Target, an (S)-ureidoglycine aminohydrolase cupin domain-containing protein from Gammaproteobacteria: MNIEKLIDVNQQNAEKEVYLPDQEKIASGNPEQGIWNVFSSKDEKFNAGIWDSQAGKWQVSYSEDEYCVILEGGSIIHDKDGNTKTVKAGDHFMVPAGFSGDWEVPNYCKKSM

Starting nanobody binder, numbered sequentially along its chain: QVQLQESGGGLVQPGGSLRLSCAASGFTIYRAWMSWVRQAPGEGREWVSRITALNGKTYYADSVKGRFTIARDNVKNTLYLLMDSLKSDDTAVYYCARADFENGLLLKYKYWGQGTQVTVSS

Co-folded model of the target and the binder:
């Protein structure tokens, strides 16, 4: 396999898809999201791309593990017990499968995952 | 509660046509990524077609491209699969499924219907 088969994970290598959380999951704002799905493995068990979101707060429930790198802006992640984690550009972390709570974007957030 | 109910399956001859329907409740189909997935006897599940949220881009497995059409009716909150030029290889239970994303992460098909049988035989 040749070096030209390597794939840069950036917005130029995918078309933007627009997504909104289900309306009943939105606590505040209008968190319109962009999804740039740059790579999917043959079995679709591994996906890599770019995501962004406008300001808002919405419920999340992860059934898969996600590796996150914050590229711009930031987020505040809430668990069901009221604890929070604030993440900003330059931070990277895992969201393990089974996590549920709220994801809040105060202004804007872009991440690679 | 998210619910999906397929209908429209049946027995058809090779070269025939069918339209499958999937009535959705508990969510707005326009805001969801929806797929058709099939399972032939003794085989694993095979993805057939997808329509994306909002802008409604459509995608097809190579095995059905040019013969099947996925569509949605946002007023009736119903997903369709229009199947033309049916072959014996298309014999399967056809499932409607909602593909969910969590902040860009594909969660695969969290919600499934019960399936509708399509049988293509002479």
């Amino acid at each position: 396999m040749n070096i030209e088969k390597l794939i840069d994970v950036n917005q130029q290598n995918a078309e933007k898809e627009v997504y909104l959380p289900d309306q009943e999951k939105i606590a505040s704002g209008n968190p319109e999201q962009g999804i740039w799905n740059v790579f999917s493995s043959k079995d679709e068990k591994f996906n890599a791309g770019i995501w962004d979101s406008q300001a808002g707060k919405w419920q999340v429930s992860y059934s898969e593990d996600e590796y996150c790198v914050i590229l711009e802006g930031g987020s505040i992640i809430h668990d069901k017990d009221g604890n929070t984690k604030t993440v900003k550009a330059g931070d990277h972390f895992m969201v393990p499968a089974g996590f549920s709570g709220d994801w809040e974007v105060p202004n804007y957030c872009k991440k690679s995952m | 509660q998210v619910q999906l109910q397929e209908s429209g399956g049946g027995l058809v001859q090779p070269g025939g046509s069918l339209r499958l329907s999937c009535a959705a409740s508990g969510f707005t189909i326009y805001r969801a990524w929806m797929s058709w997935v099939r399972q032939a006897p003794g085989e694993g599940r095979e993805w057939v077609s997808r329509i994306t949220a909002l802008n409604g881009k459509t995608y097809y497995a190579d095995s059905v491209k040019g013969r099947f059409t996925i569509a949605r009716d946002n007023v009736k909150n119903t997903l369709y699969l229009l199947m033309d030029s049916l072959k014996s290889d298309d014999t399967a239970v056809y499932y409607c499924a909602r593909a969910d994303f969590e902040n860009g992460l594909l969660l695969k098909y969290k919600y499934w219907g019960q399936g509708t049988q399509v049988t293509v035989s002479s």

The structures and binding effects described here, however plausible, are computed predictions rather than measurements.

## Trial 1

Problem: What happens on changing the binder's alanine 32 to tyrosine and asparagine 55 to glutamate?

Solution: The variant ranks lower than the start. Ala32 in CDR1 has no steady contact, and Asn55 in CDR2 grazes target Glu17. The variant cannot be placed reliably, so contacts offer no explanation.

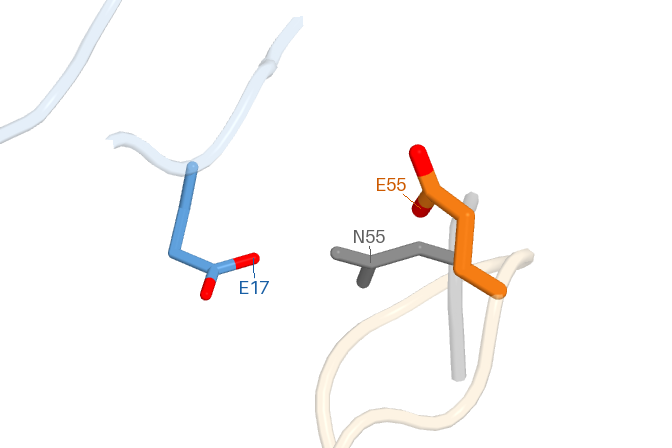
Asparagine 55 to glutamate near target Glu17, with the old side chain gray, the new orange and the target blue. In every panel, a dashed line is a polar contact in that particular model; the discussion ignores those that don't recur across predictions.

## Trial 2

Problem: How does glutamate 102 to isoleucine fare in CDR3?

Solution: It is predicted to diminish binding. Glu102 lies against target Val60, Ser61 and Tyr62 and hydrogen-bonds to the Ser61 backbone. Isoleucine's side chain cannot form that bond, perhaps explaining the variant's uncertain placement.

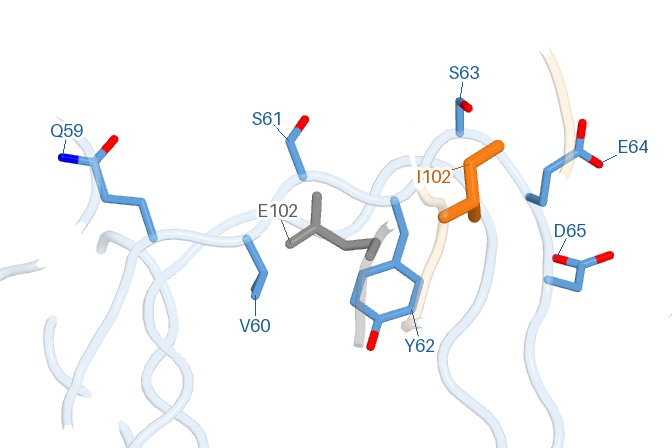
Glutamate 102 to isoleucine, overlaid on the earlier pose, near target Ser61.

## Trial 3

Problem: What about asparagine 55 to arginine with asparagine 103 to leucine?

Solution: The pair ranks lower. In CDR3, Asn103 rests against target Trp51 and Trp58 and hydrogen-bonds to Trp58, Tyr62 and, through its own backbone, Lys111. No dependable pose emerges for the variant, possibly because the polar amide is gone, though Arg55 may contribute.

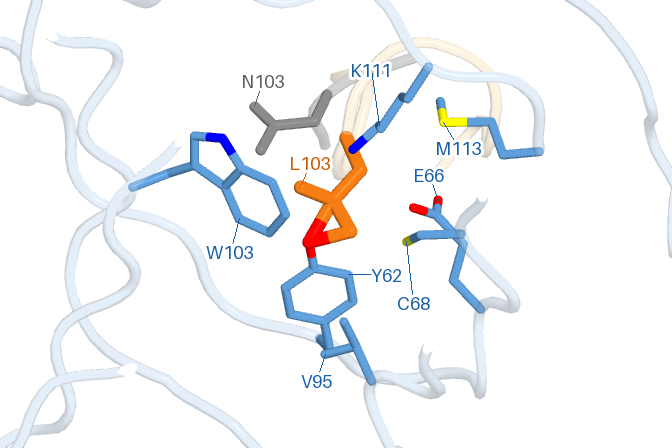
Asparagine 103 to leucine near target Tyr62 and Lys111.

## Trial 4

Problem: What follows from glutamate 102 to leucine and asparagine 103 to phenylalanine?

Solution: Predicted binding diminishes. Two neighbours that hydrogen-bond to target Trp58, Ser61 and Tyr62 become hydrophobic, which probably suits these polar partners poorly. Their new contacts are uncertain.

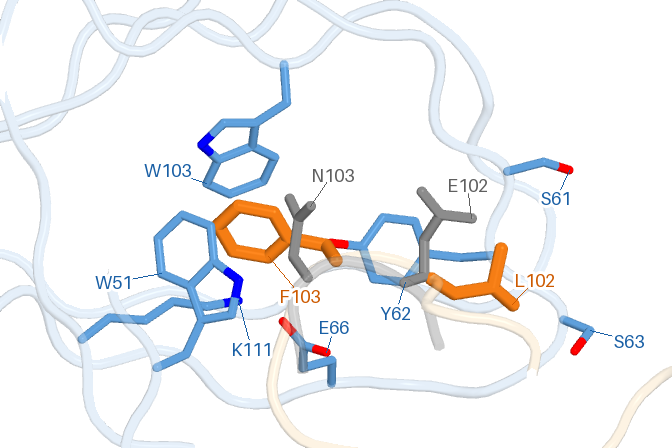
Glutamate 102 to leucine and asparagine 103 to phenylalanine near target Ser61 and Tyr62.

## Trial 5

Problem: How do tryptophan 33 to serine and asparagine 55 to glutamate fare?

Solution: The variant ranks far higher and becomes the running best. In CDR1, Ser33 only brushes target Glu17, where Trp33 packed, while Glu55 meets target Val18. Binder Arg50 gains a salt bridge to Glu17, and binder Arg31 and Lys57 reach target Gln23 and the Lys16 backbone, respectively, though binder Leu107 leaves target Glu64. Removing the bulky ring may let the interface resettle.

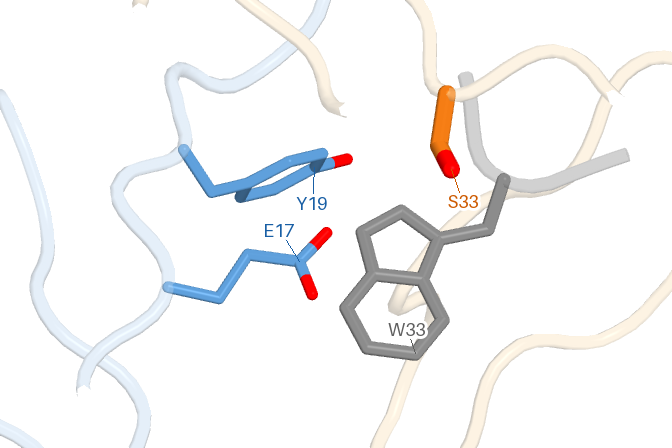
Tryptophan 33 to serine near target Glu17 and Tyr19.

## Trial 6

Problem: What does leucine 105 to phenylalanine do in CDR3?

Solution: It ranks lower than the new running best. Leu105 now nestles against target Asn37, Asn47, Ala48, Gly49 and Met113, with a backbone hydrogen bond to Asn37. Phe105 keeps only Asn47, suggesting the rigid ring fits poorly.

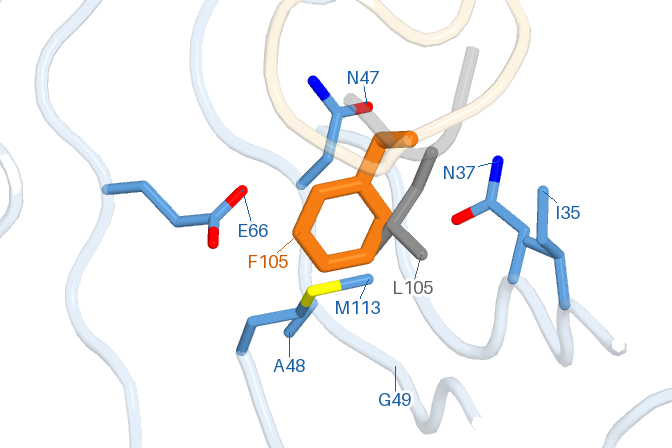
Leucine 105 to phenylalanine near target Asn37, Asn47 and Met113.

## Trial 7

Problem: What about glutamate 55 to isoleucine with asparagine 103 to histidine?

Solution: Together they are predicted to diminish binding. Asn103 only skims the target in the running best, whereas His103 engages target Ser61 and Tyr62, and binder Glu102 pairs with target Lys25. However, position 55 loses target Val18 and binder Lys57 loses its bond to target Lys16, which may outweigh those gains.

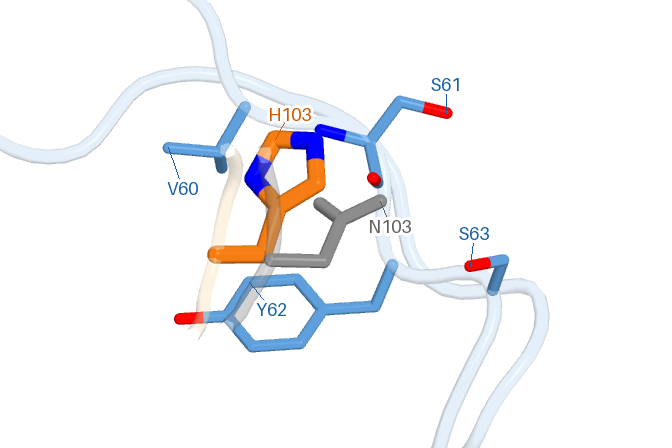
Asparagine 103 to histidine near target Ser61 and Tyr62.

## Trial 8

Problem: Where do arginine 50 to lysine and lysine 108 to isoleucine leave the design?

Solution: It ranks lower. Lys50 preserves the salt bridge to target Glu17, but uncharged Ile108 forfeits one to target Glu64, a plausible cause. Binder Lys57 also releases the target backbone.

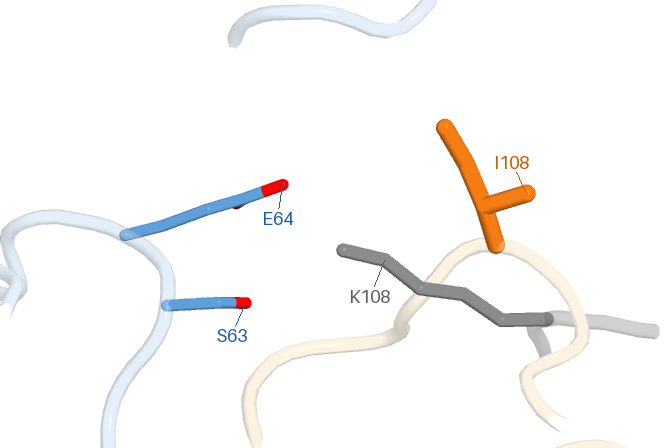
Lysine 108 to isoleucine near target Glu64.

## Trial 9

Problem: What comes of serine 33 to methionine and lysine 108 to arginine?

Solution: Predicted binding diminishes sharply. Met33 presses against target Glu17, and Arg108 trades the salt bridge with target Glu64 for packing against Glu44. Binder Arg31, Glu55 and Lys57 all lose contacts, so the larger side chains may displace the loops.

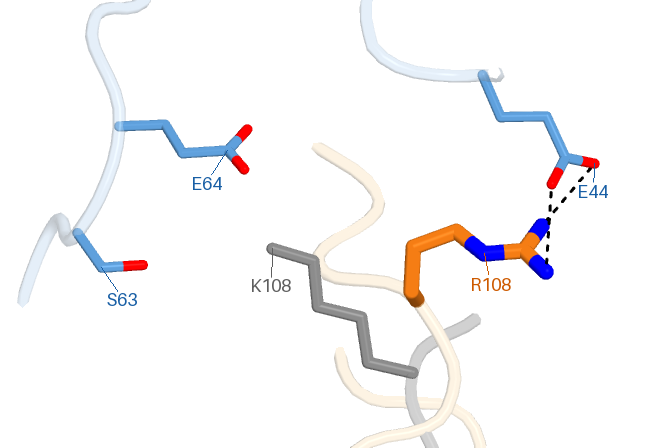
Lysine 108 to arginine near target Glu44 and Glu64.

## Trial 10

Problem: How does aspartate 100 to tryptophan fare in CDR3?

Solution: It ranks far lower. Asp100 hydrogen-bonds to target Tyr19, despite the like charge of target Asp22 nearby. The variant has no reliable pose, suggesting that a small polar residue matters more than relieving repulsion.

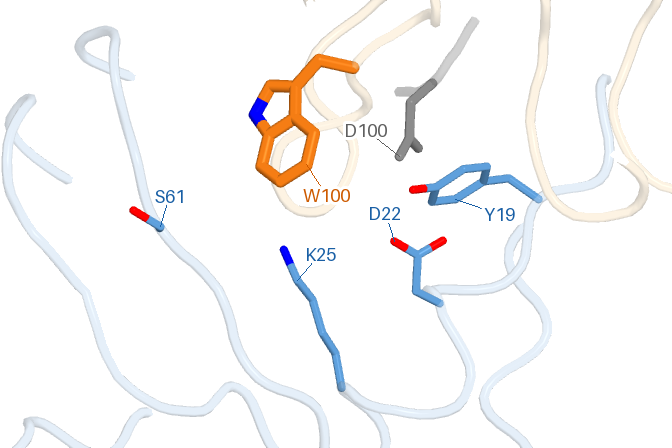
Aspartate 100 to tryptophan near target Tyr19 and Asp22.

## Trial 11

Problem: What about threonine 52 to histidine with asparagine 103 to serine?

Solution: The ranking hardly moves, and the running best stays. His52 keeps target Glu17 and adds Val18 and a bond to the Lys16 backbone, while Ser103 meets target Tyr62. Binder Glu55 and Lys57 lose their hold on Val18 and Lys16, so gains and losses may cancel.

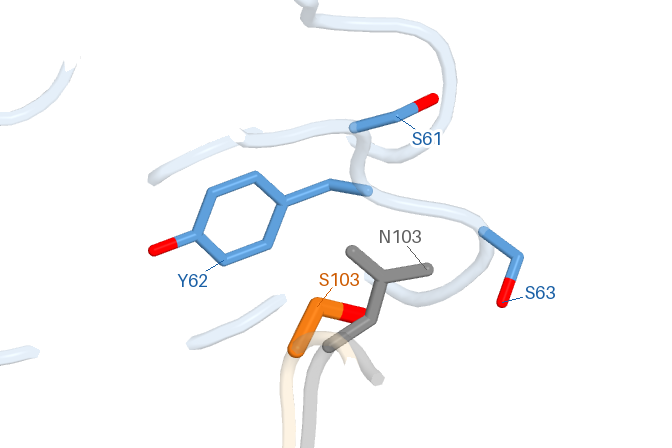
Asparagine 103 to serine near target Tyr62.

## Trial 12

Problem: What follows from lysine 57 to asparagine and aspartate 100 to methionine?

Solution: They are predicted to diminish binding greatly. The edits remove Lys57, which pairs with target Glu15 and bonds to the Lys16 backbone, and Asp100, the partner of target Tyr19. Either loss could explain why the variant cannot be placed confidently.

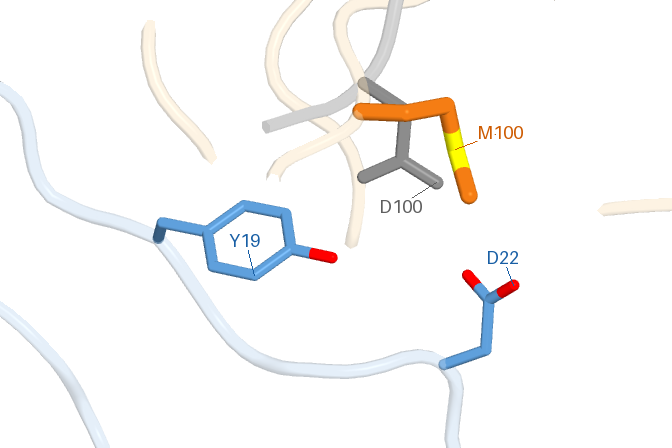
Aspartate 100 to methionine near target Tyr19 and Asp22.

## Trial 13

Problem: How do leucine 54 to arginine and lysine 57 to tyrosine fare in CDR2?

Solution: This variant ranks lower. Leu54 covers target Val18, Tyr19 and Leu20, whereas Arg54 merely grazes Val18 and Glu32. Tyr57 gives up the salt bridge to target Glu15 and the bond to Lys16. Both hydrophobic packing and charge pairing appear to suffer.

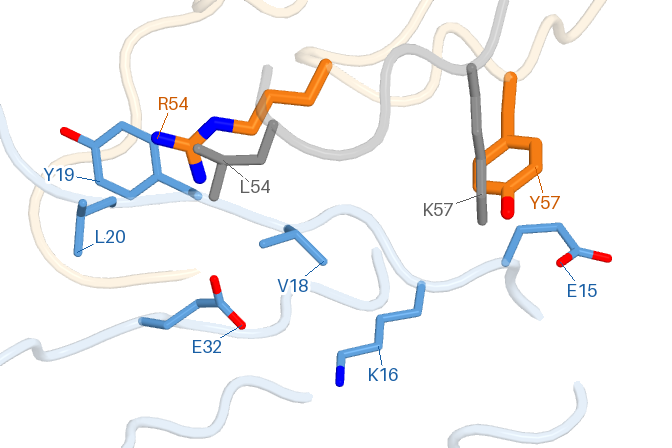
Leucine 54 to arginine and lysine 57 to tyrosine near target Glu15 and Val18.

## Trial 14

Problem: What happens with arginine 98 to histidine and asparagine 103 to tryptophan?

Solution: Predicted binding diminishes. Shorter, mostly neutral His98 scarcely reaches target Asp22, the salt-bridge partner of Arg98. Trp103 leans on target Tyr62, apparently without compensating, and binder Glu55 and Lys57 lose contacts.

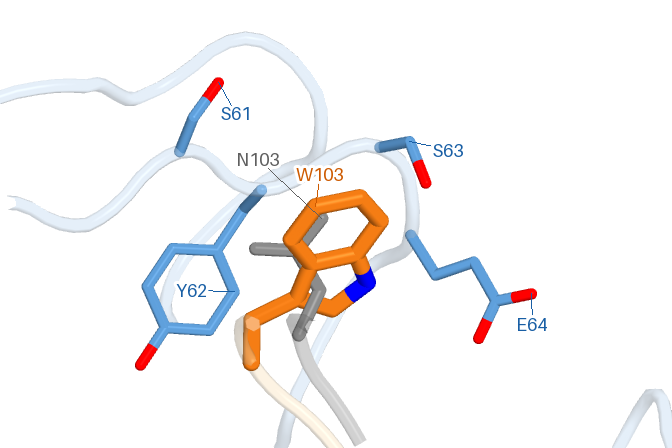
Asparagine 103 to tryptophan near target Tyr62.

## Trial 15

Problem: What about glutamate 55 to asparagine with leucine 106 to glycine?

Solution: The pair ranks about the same and is not kept. Asn55 lets go of target Val18, and Gly106 sheds most of leucine's contact with target Glu44 and Asn47. These contacts seem to count for little.

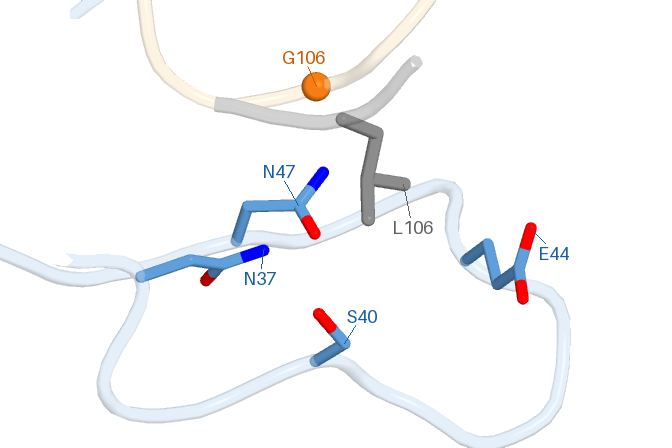
Leucine 106 to glycine near target Glu44 and Asn47.

## Trial 16

Problem: What does arginine 98 to aspartate do in CDR3?

Solution: The design ranks far lower. A negative charge replaces the positive partner of target Asp22, probably turning attraction into repulsion, and no trustworthy pose is found.

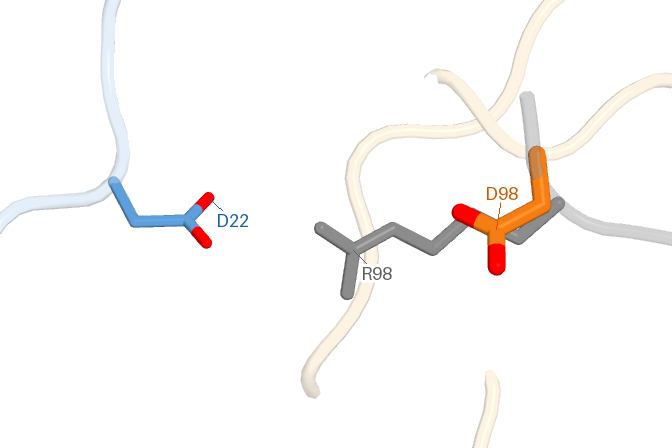
Arginine 98 to aspartate near target Asp22.

## Trial 17

Problem: What comes of serine 33 to arginine and tyrosine 59 to phenylalanine?

Solution: They are predicted to boost binding, and both join the running best. Arg33 forms a salt bridge with target Glu17, which serine only brushed, and binder Lys108 gains one with target Glu44. Phe59 lacks the hydroxyl that bonded to target Glu15. The new charge pairs may outweigh that loss, although neither edit is tested alone.

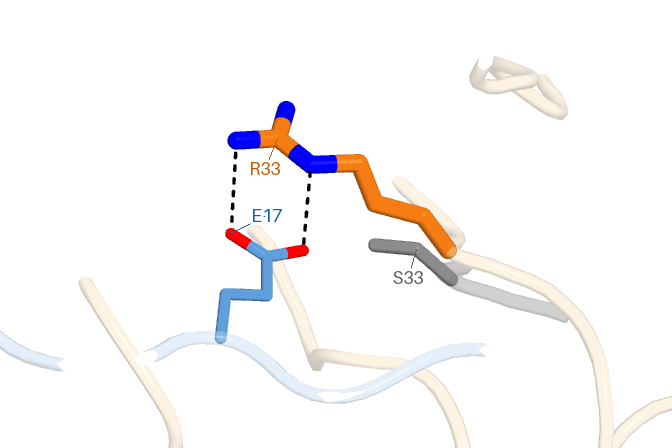
Serine 33 to arginine near target Glu17.

## Trial 18

Problem: How does alanine 32 to tyrosine fare by itself?

Solution: It ranks higher and is carried forward. Where alanine had no steady contact, Tyr32 both packs against and hydrogen-bonds to target Asp22, the likely source of the gain. The same edit belongs to the lower-ranking pair in trial 1, so its value may depend on its neighbours.

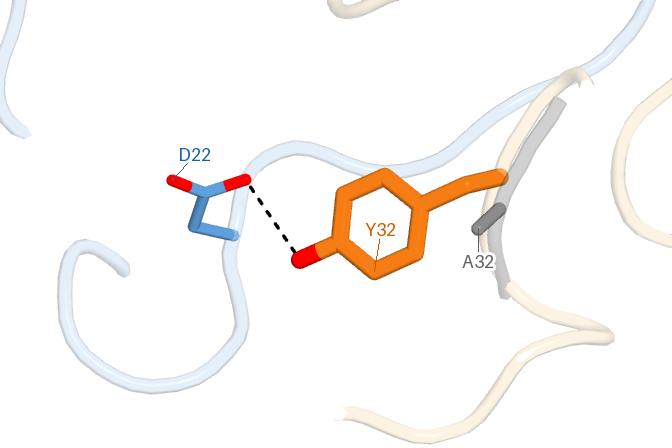
Alanine 32 to tyrosine near target Asp22.

## Trial 19

Problem: What does alanine 53 to phenylalanine do in CDR2?

Solution: Predicted binding diminishes steeply. Phe53 keeps alanine's contact with target Tyr19 and adds Val18, but binder Arg31 and Leu54 lose target Leu20, and Arg31 also leaves target Gln23. The ring may wedge its neighbours away.

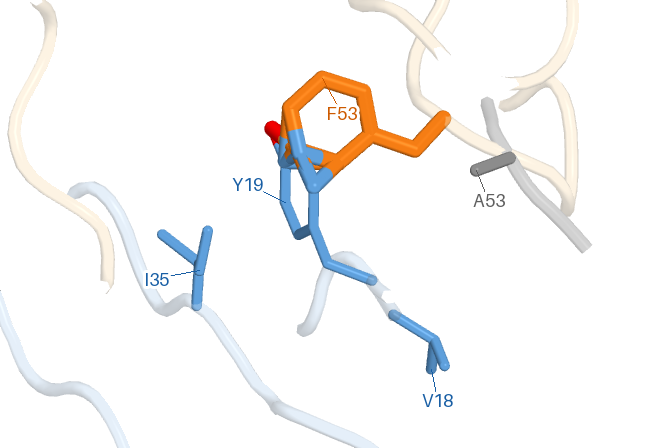
Alanine 53 to phenylalanine near target Val18 and Tyr19.

## What the target wants

The best design overall comes from trial 18 and ranks far higher than the start: QVQLQESGGGLVQPGGSLRLSCAASGFTIYRYRMSWVRQAPGEGREWVSRITALEGKTFYADSVKGRFTIARDNVKNTLYLLMDSLKSDDTAVYYCARADFENGLLLKYKYWGQGTQVTVSS

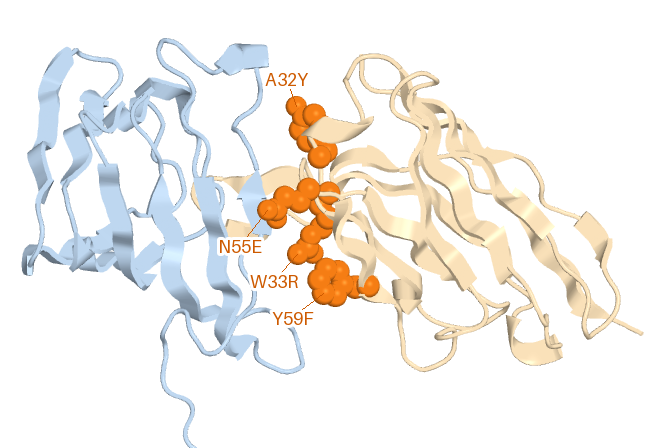
The final complex, with the target pale blue, the binder pale orange and side chains that differ from the start as orange spheres.

This design carries Tyr32, Arg33, Glu55 and Phe59 as its changes. The predictions favor positive or hydrogen-bonding side chains facing the target's acids: binder Arg33 at target Glu17, binder Arg98 and Tyr32 at target Asp22, and binder Lys108 at target Glu44 or Glu64.

Along target residues 16 to 20, they favor a binder with lysine at 57, a small alanine at 53 and a hydrophobic leucine at 54. In CDR3, where Phe101 lies against target Tyr19 and Ile35, they favor keeping the binder's polar Asp100 and Glu102, its aliphatic Leu105 and, less certainly, Asn103. Binder positions 52, 55 and 106 appear more tolerant.

The predictions disfavor an acid at binder position 98, large rings at 53, 100 or 105, and hydrophobic replacements for the polar contacts of CDR3.